# Tuning an antibody Fv against a Bacteroidota short chain dehydrogenase

A lone tryptophan is the landmark of this site, sitting in a loop just beyond a helix that carries two phenylalanines, two glutamines and a pair of lysines. The target is a short chain dehydrogenase from Bacteroidota, and the sequence here may be only one domain of it.

Target sequence: MKKTIFITGASTGMGKATAIFFQQKGWNVIPTMRNPDKETDLSQLENVILLPLDVTDPGMIKSAVTKAISIHSVDVVFNNAG

Starting antibody Fv: VH: QVQLQESGPGLVKPSETLSLTCTVSGFSISGYILHWVRQAPGKGLEWLGVILKKGFSVYNTPFTSRLTISVDTSKNQFSLKLSSVTAADTAVYYCARDDREGIAHWGQGTLVTVSS VL: EIVLTQSPDFQSVTPKEKVTITCRASQSVYDDLHWYQQKPDQSPKLLIKHASELESGIPSRFSGSGSGTDFTLTINSLEAEDAATYYCQQDLILFETFGQGTKLEIK

This is the structural model for those sequences.
Amino acid sequence: MKKTIFITGASTGMGKATAIFFQQKGWNVIPTMRNPDKETDLSQLENVILLPLDVTDPGMIKSAVTKAISIHSVDVVFNNAG
Amino acid sequence: QVQLQESGPGLVKPSETLSLTCTVSGFSISGYILHWVRQAPGKGLEWLGVILKKGFSVYNTPFTSRLTISVDTSKNQFSLKLSSVTAADTAVYYCARDDREGIAHWGQGTLVTVSS
Amino acid sequence: EIVLTQSPDFQSVTPKEKVTITCRASQSVYDDLHWYQQKPDQSPKLLIKHASELESGIPSRFSGSGSGTDFTLTINSLEAEDAATYYCQQDLILFETFGQGTKLEIK
Repeated sequence: MKKTIFITGASTGMGKATAIFFQQKGWNVIPTMRNPDKETDLSQLENVILLPLDVTDPGMIKSAVTKAISIHSVDVVFNNAG
Repeated sequence: QVQLQESGPGLVKPSETLSLTCTVSGFSISGYILHWVRQAPGKGLEWLGVILKKGFSVYNTPFTSRLTISVDTSKNQFSLKLSSVTAADTAVYYCARDDREGIAHWGQGTLVTVSS
Repeated sequence: EIVLTQSPDFQSVTPKEKVTITCRASQSVYDDLHWYQQKPDQSPKLLIKHASELESGIPSRFSGSGSGTDFTLTINSLEAEDAATYYCQQDLILFETFGQGTKLEIK
């Protein structure tokens, strides 16, 4: 069964590296970031679904989590932002 | 068929940079997670870092200021540079390929001694 | 960081005995734990993947079990060529780690 990881702060640095790592390990990856429309490396990868998230906005947190759960059963949360 | 081979100087002076190359055959490096792992004499395996898709590299925390892992896809090679070495960096260095389900393909290893 | 602690560090063993090696993770790694065998002057060799799946070409006397934080490698009838050092390794998180190793010697 393909596992799913949800990642905050995934547009750069460790968050982005983590997204690529899990994608290469065969996971479904839901990387989140403030401006997913600007992301070009992750958006082209299989099994990656980008979601917008500003971790300082509780409404966006709820929206991102709700959307992620509707797409996949989330197995791991990597809270990189913040 | 799948082969990885480490190469580089076996002796490096303290404070200098240790530089190794892994040459691979039987696969294209751009499709795989590639590791560097070392083993000090009589000691266990120590994970140093990886190179990922899109040129991303990630290093084990103690090495973040000294370690560089890079790739040359045109030569089917990836390399390691470890700066400011001491005797504690004496080890057998391995390159290895991750097959999603553990690390199934390892180079034979090359001993690097750091000595005056 | 996930620390993997193996037990024992060293064991002197007799052929045909059952040998058990443990690996304990400092936090859950689910089933993302792998076992390696390393003979003197050789590269590590993958034995068990995902806690319990035998790698192709590995003798059936080897088996793995466990999930979460507690894992076991078992050699059901030890053979002389099984004298080696055994490592567990997790790849659940990006900063991959190995256990400190368990050395088996033939008595």

Every structure and every effect on binding described here comes from computation, with nothing measured at the bench. Residues are numbered sequentially along each chain, without an antibody numbering scheme.

## 1. Heavy-chain Arg100Ser

Changing heavy-chain arginine 100 to serine gives a mutant predicted to bind worse than the start. CDR-H3 loses a long, positively charged side chain, but neither design settles into a reliable pose, so no particular contact can be blamed.

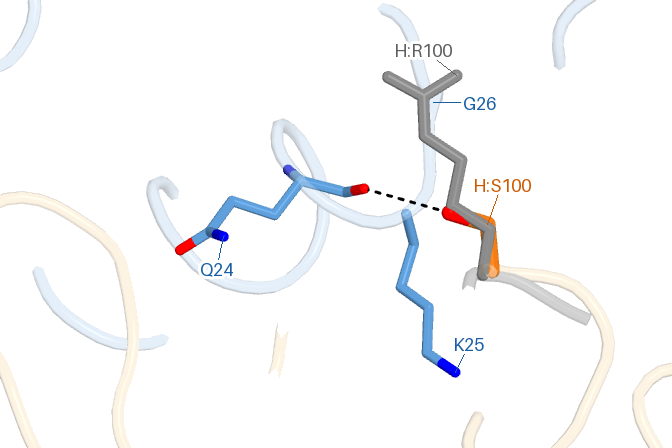
Heavy-chain arginine 100 to serine near target Gln24, Lys25 and Gly26, with the old side chain gray, the new one orange and target residues blue. Dashes in these pictures mark polar contacts in a single prediction; the discussion ignores those that don't recur across predictions.

## 2. Heavy-chain Arg100Gln

Heavy-chain arginine 100 to glutamine is also predicted to bind worse. Glutamine keeps more of arginine's length while dropping the charge, so a longer polar side chain seems insufficient, though the placement is again too uncertain to say why.

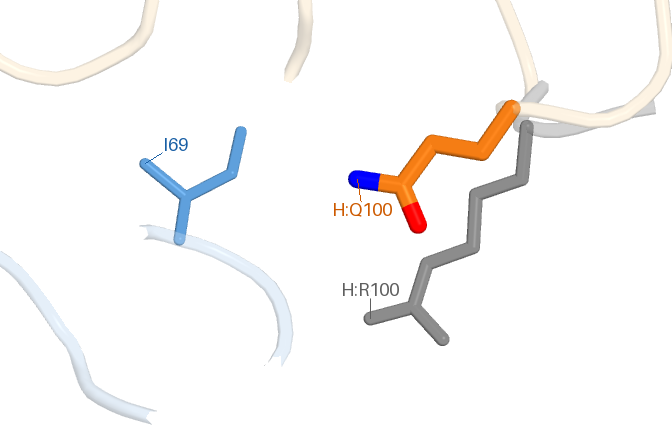
Heavy-chain arginine 100 to glutamine with target Ile69, the old binder laid onto the new pose.

## 3. Heavy-chain Arg100Leu and light-chain Tyr30Ile

Pairing heavy-chain arginine 100 to leucine with light-chain tyrosine 30 to isoleucine, in CDR-L1, makes predicted binding worse. Both positions become aliphatic, and there is no dependable pose to help separate their effects. The start remains the best design so far.

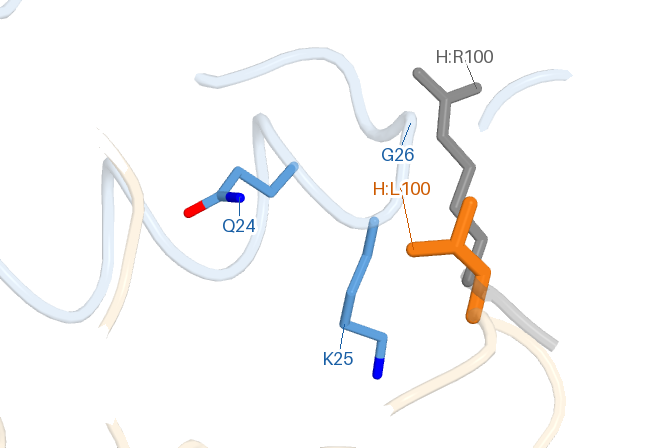
Heavy-chain arginine 100 to leucine beside target Gln24, Lys25 and Gly26.

## 4. Light-chain Asp32Glu

With light-chain aspartate 32 to glutamate, the Fv is predicted to bind better. A credible pose now appears, in which this CDR-L1 glutamate forms salt bridges with target Lys3 and Lys25 and rests against Trp27. The charge is unchanged, so the extra methylene probably supplies the reach to engage both lysines. This mutation is carried forward.

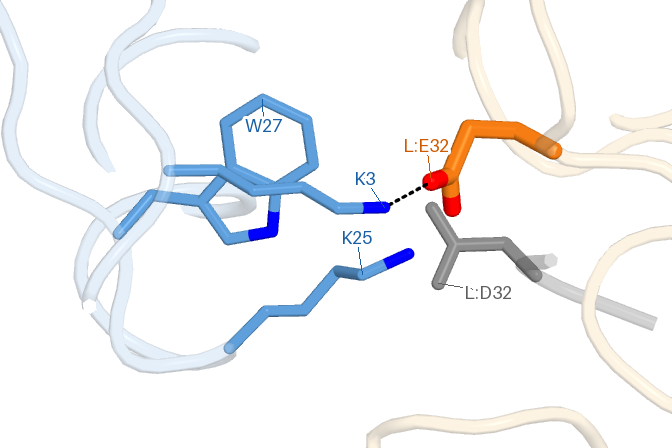
Light-chain aspartate 32 to glutamate among target Lys3, Lys25 and Trp27.

## 5. Light-chain Asp91Tyr and Glu96Arg

Light-chain aspartate 91 to tyrosine plus glutamate 96 to arginine, both in CDR-L3, is predicted to bind far worse. Beforehand, Asp91 forms a salt bridge with target Lys25 and Glu96 grazes target Phe21; afterwards, the Fv cannot be placed reliably. Losing two acids near a lysine and adding bulk are both plausible causes.

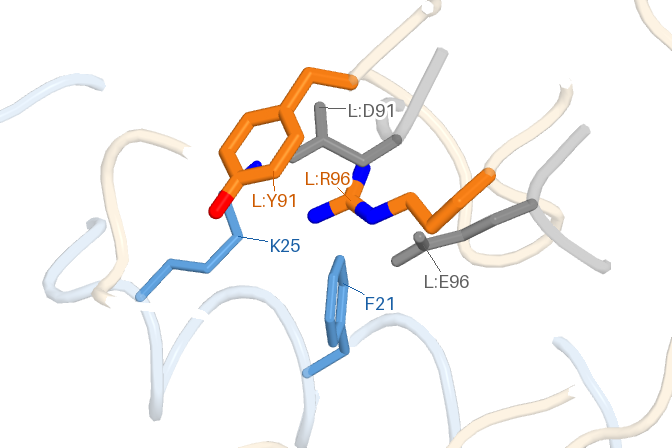
Light-chain aspartate 91 to tyrosine and glutamate 96 to arginine, with target Phe21 and Lys25.

## 6. Heavy-chain Glu101Gly

Mutating heavy-chain glutamate 101 to glycine improves predicted binding. Neither residue holds a lasting target contact, so direct contacts do not explain the gain. Elsewhere, the backbone of light-chain Asp91 picks up a hydrogen bond to target Lys25, perhaps because a trimmed CDR-H3 lets neighbouring loops settle differently. The glycine is kept alongside light-chain Glu32.

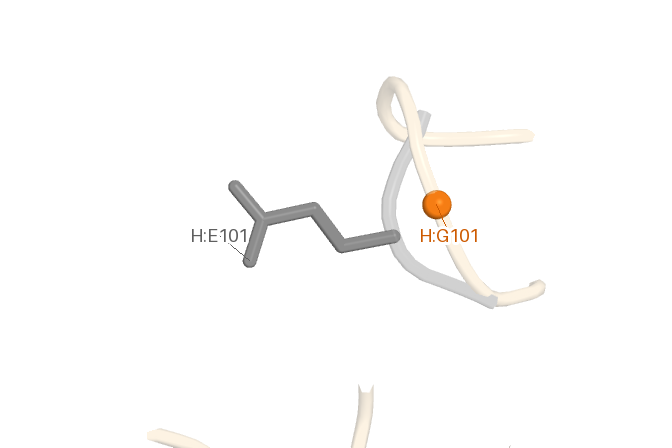
Heavy-chain glutamate 101 to glycine, with no target residue near enough to draw.

## 7. Heavy-chain Arg100Asn and light-chain Tyr30Lys

The mutant combining heavy-chain arginine 100 to asparagine with light-chain tyrosine 30 to lysine is predicted to bind worse. The asparagine still lies against target Lys25, while the new lysine trades tyrosine's packing on target Val76 for a hydrogen bond to the backbone of target Asp75.

Target Lys25 also changes partners, gaining heavy-chain Ile33 and Asp98 but losing its salt bridge with light-chain Glu32 and its hydrogen bond from the light-chain Asp91 backbone. Light-chain Leu94 leaves target Ala17 too. The exchange looks unfavorable, but cannot be assigned to either mutation.

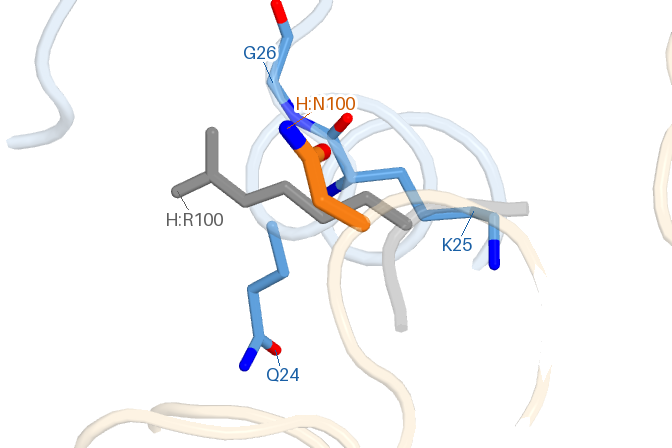
Heavy-chain arginine 100 to asparagine next to target Gln24, Lys25 and Gly26.

## 8. Heavy-chain Lys54Gly

Predicted binding gets worse on changing heavy-chain lysine 54 to glycine. This CDR-H2 lysine hydrogen bonds to target Gln44, whereas glycine makes no stable contact. Heavy-chain Lys53 also loses its bond to target Gln23, heavy-chain Phe56 shifts from target Lys16 to Ala17, and light-chain Glu32 lets go of target Lys25. A looser loop may explain why the losses spread.

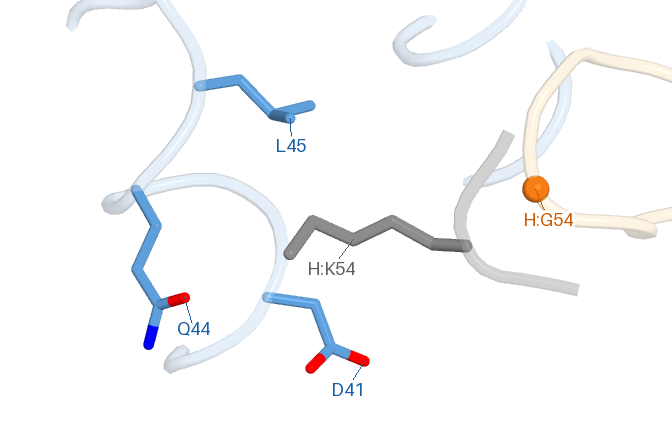
Heavy-chain lysine 54 to glycine near target Asp41, Gln44 and Leu45.

## 9. Heavy-chain Lys53Thr and light-chain Glu32Met

Together, heavy-chain lysine 53 to threonine and light-chain glutamate 32 to methionine are predicted to worsen binding. The threonine, in CDR-H2, keeps the backbone hydrogen bond and packing with target Gln24 but loses the bond to Gln23. Methionine contacts target Phe22 and Trp27 at the cost of both salt bridges. Target Lys25 gains a bridge to heavy-chain Asp98 and loses the backbone bond from light-chain Asp91. Either mutation could be responsible.

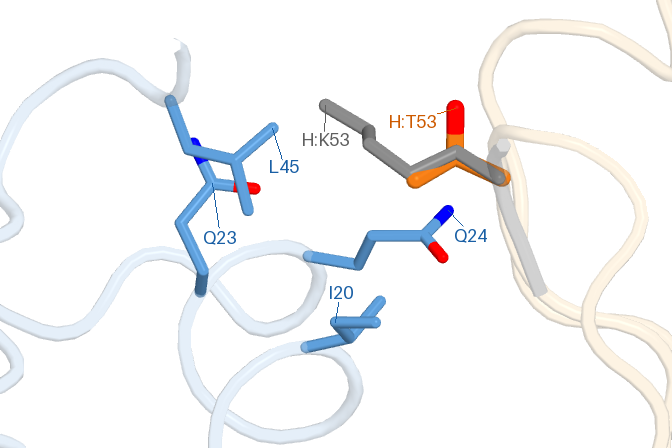
Heavy-chain lysine 53 to threonine with target Ile20, Gln23, Gln24 and Leu45.

## 10. Heavy-chain Leu52Tyr

Heavy-chain leucine 52 to tyrosine yields an Fv predicted to bind far worse. The CDR-H2 leucine nestles against Ile20 and Phe21 on the target helix, and with tyrosine no convincing pose remains. The likely reason is that a large, rigid ring with a polar tip does not fit this hydrophobic spot.

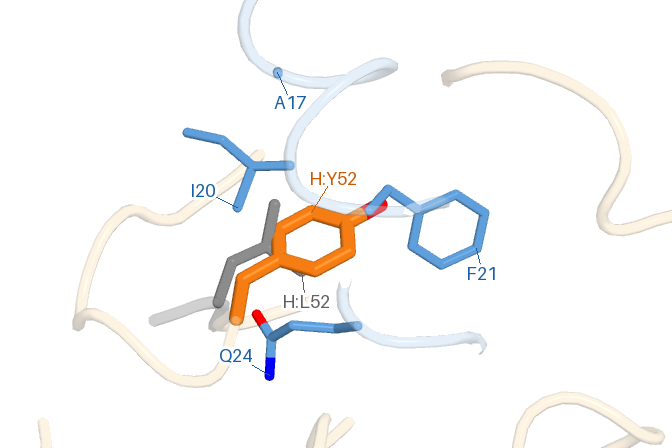
Heavy-chain leucine 52 to tyrosine, laid onto the earlier design's pose, with target Ala17, Ile20, Phe21 and Gln24.

## 11. Light-chain Asp91Asn

Switching light-chain aspartate 91 to asparagine makes for worse predicted binding. The backbone hydrogen bond to target Lys25 survives but the salt bridge goes, and a new contact between light-chain Leu94 and target Thr18 does not compensate. Since the two side chains have nearly the same shape, this points to the charge itself.

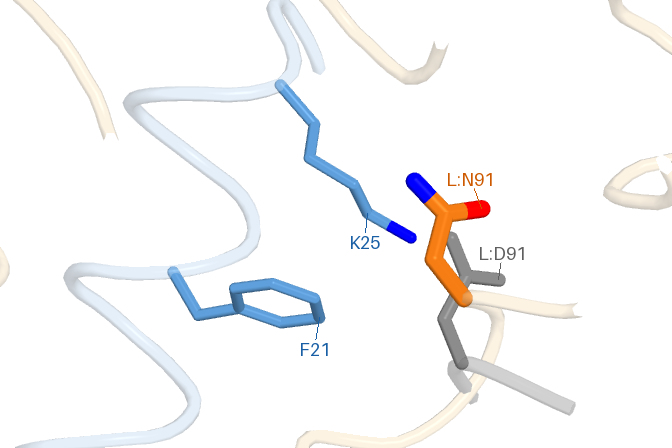
Light-chain aspartate 91 to asparagine beside target Phe21 and Lys25.

## 12. Heavy-chain Lys53Asn and Arg100Glu

Heavy-chain lysine 53 to asparagine with arginine 100 to glutamate is predicted to bind worse. Like threonine, asparagine holds on to target Gln24 but loses Gln23, presumably for lack of reach. The glutamate lies against target Lys25 without forming a salt bridge, a reminder that nearby opposite charges need not pair. The two effects cannot be separated.

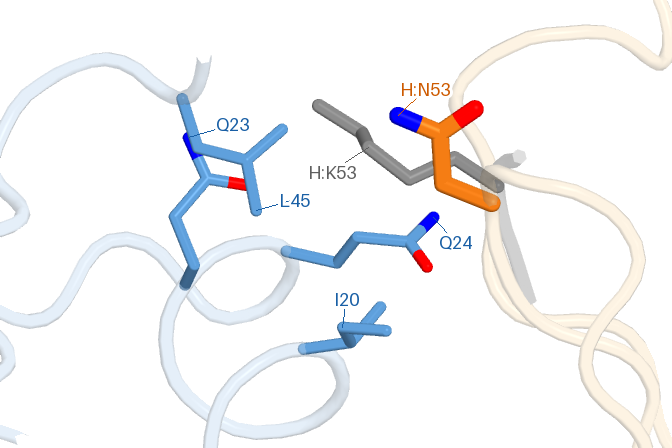
Heavy-chain lysine 53 to asparagine near target Ile20, Gln23, Gln24 and Leu45.

## 13. Light-chain Glu32Met

On its own, light-chain glutamate 32 to methionine is predicted to bind worse. Methionine keeps the contact with target Trp27 and adds Phe22, but the salt bridges to target Lys3 and Lys25 vanish, as does the backbone bond from light-chain Asp91. Extra hydrophobic packing appears a poor trade for an acid between two lysines.

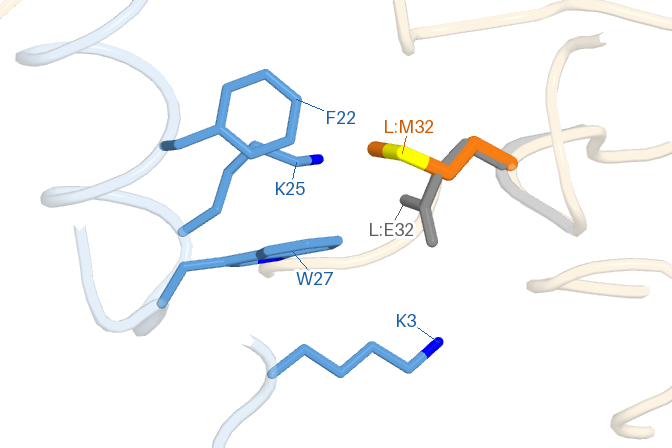
Light-chain glutamate 32 to methionine among target Lys3, Phe22, Lys25 and Trp27.

## 14. Heavy-chain Phe56Gln

Taking heavy-chain phenylalanine 56 to glutamine worsens predicted binding. The CDR-H2 ring covers target Lys16 and Ile20, while glutamine retains only Ile20. Heavy-chain Lys54 gains a contact with that same isoleucine, but a polar amide is probably a weaker match for this nonpolar surface.

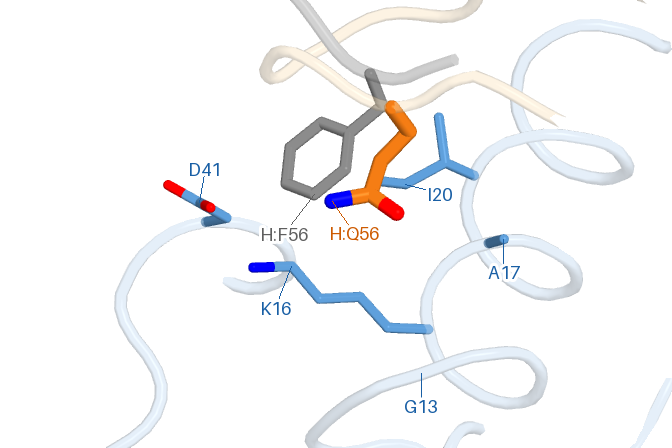
Heavy-chain phenylalanine 56 to glutamine with target Gly13, Lys16, Ala17, Ile20 and Asp41.

## 15. Heavy-chain Phe56Val and light-chain Tyr30Leu

Heavy-chain phenylalanine 56 to valine with light-chain tyrosine 30 to leucine is predicted to bind better. Valine sits on target Ala17 and Ile20 in place of Lys16 and Ile20. Leucine only brushes target Trp27 and Val76, where tyrosine leans on Val76.

Around them, heavy-chain Lys54 gains target Ile20 and light-chain Leu92 gains target Trp27, while light-chain Leu94 loses target Ala17. Smaller hydrophobic residues may let their neighbours close in, though neither mutation can take the credit alone. Both are kept.

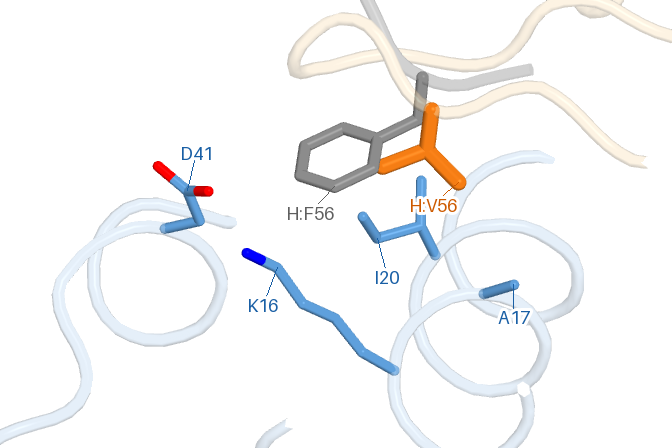
Heavy-chain phenylalanine 56 to valine near target Lys16, Ala17, Ile20 and Asp41.

## What this target wants from a binder

Mutant 15 is the best design overall and is predicted to bind far better than the start, with moderate confidence in its modelled interface. It carries heavy-chain Val56 and Gly101 and light-chain Leu30 and Glu32.

Final sequence: VH: QVQLQESGPGLVKPSETLSLTCTVSGFSISGYILHWVRQAPGKGLEWLGVILKKGVSVYNTPFTSRLTISVDTSKNQFSLKLSSVTAADTAVYYCARDDRGGIAHWGQGTLVTVSS VL: EIVLTQSPDFQSVTPKEKVTITCRASQSVLDELHWYQQKPDQSPKLLIKHASELESGIPSRFSGSGSGTDFTLTINSLEAEDAATYYCQQDLILFETFGQGTKLEIK

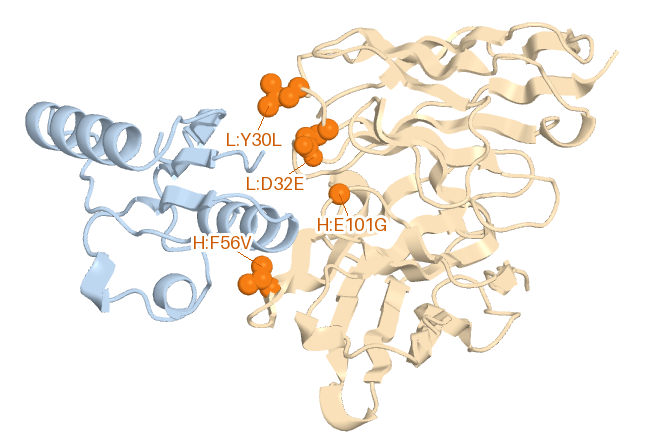
The whole final complex, with the target pale blue, the binder pale orange and side chains that differ from the start as orange spheres.

The predictions favor light-chain acids facing the target's lysines. Light-chain Glu32 spans target Lys3 and Lys25, backed by light-chain Asp31 on the first and Asp91 on the second. Both length and charge seem to count at position 32, and charge at position 91.

They also favor compact hydrophobic residues along the target helix. Heavy-chain Ile33, Leu52 and Val56 together cover target Ala17, Ile20 and Phe21, while light-chain Leu92, Leu94 and Phe95 cover target Met14, Phe21, Phe22 and Trp27. Long hydrogen-bond donors, heavy-chain Lys53 and Lys54, reach target Gln23 and Gln44.

In heavy-chain CDR-H3, glycine is preferred to glutamate at 101. Every mutant that replaces Arg100 fares worse, even though the arginine lies near the like charge of target Lys2, a preference the contacts do not explain.

The changes the predictions disfavor are neutralizing the acids at light-chain 32 or 91, shortening the CDR-H2 lysines, placing a polar amide at heavy-chain 56 and, especially, crowding heavy-chain 52 with tyrosine.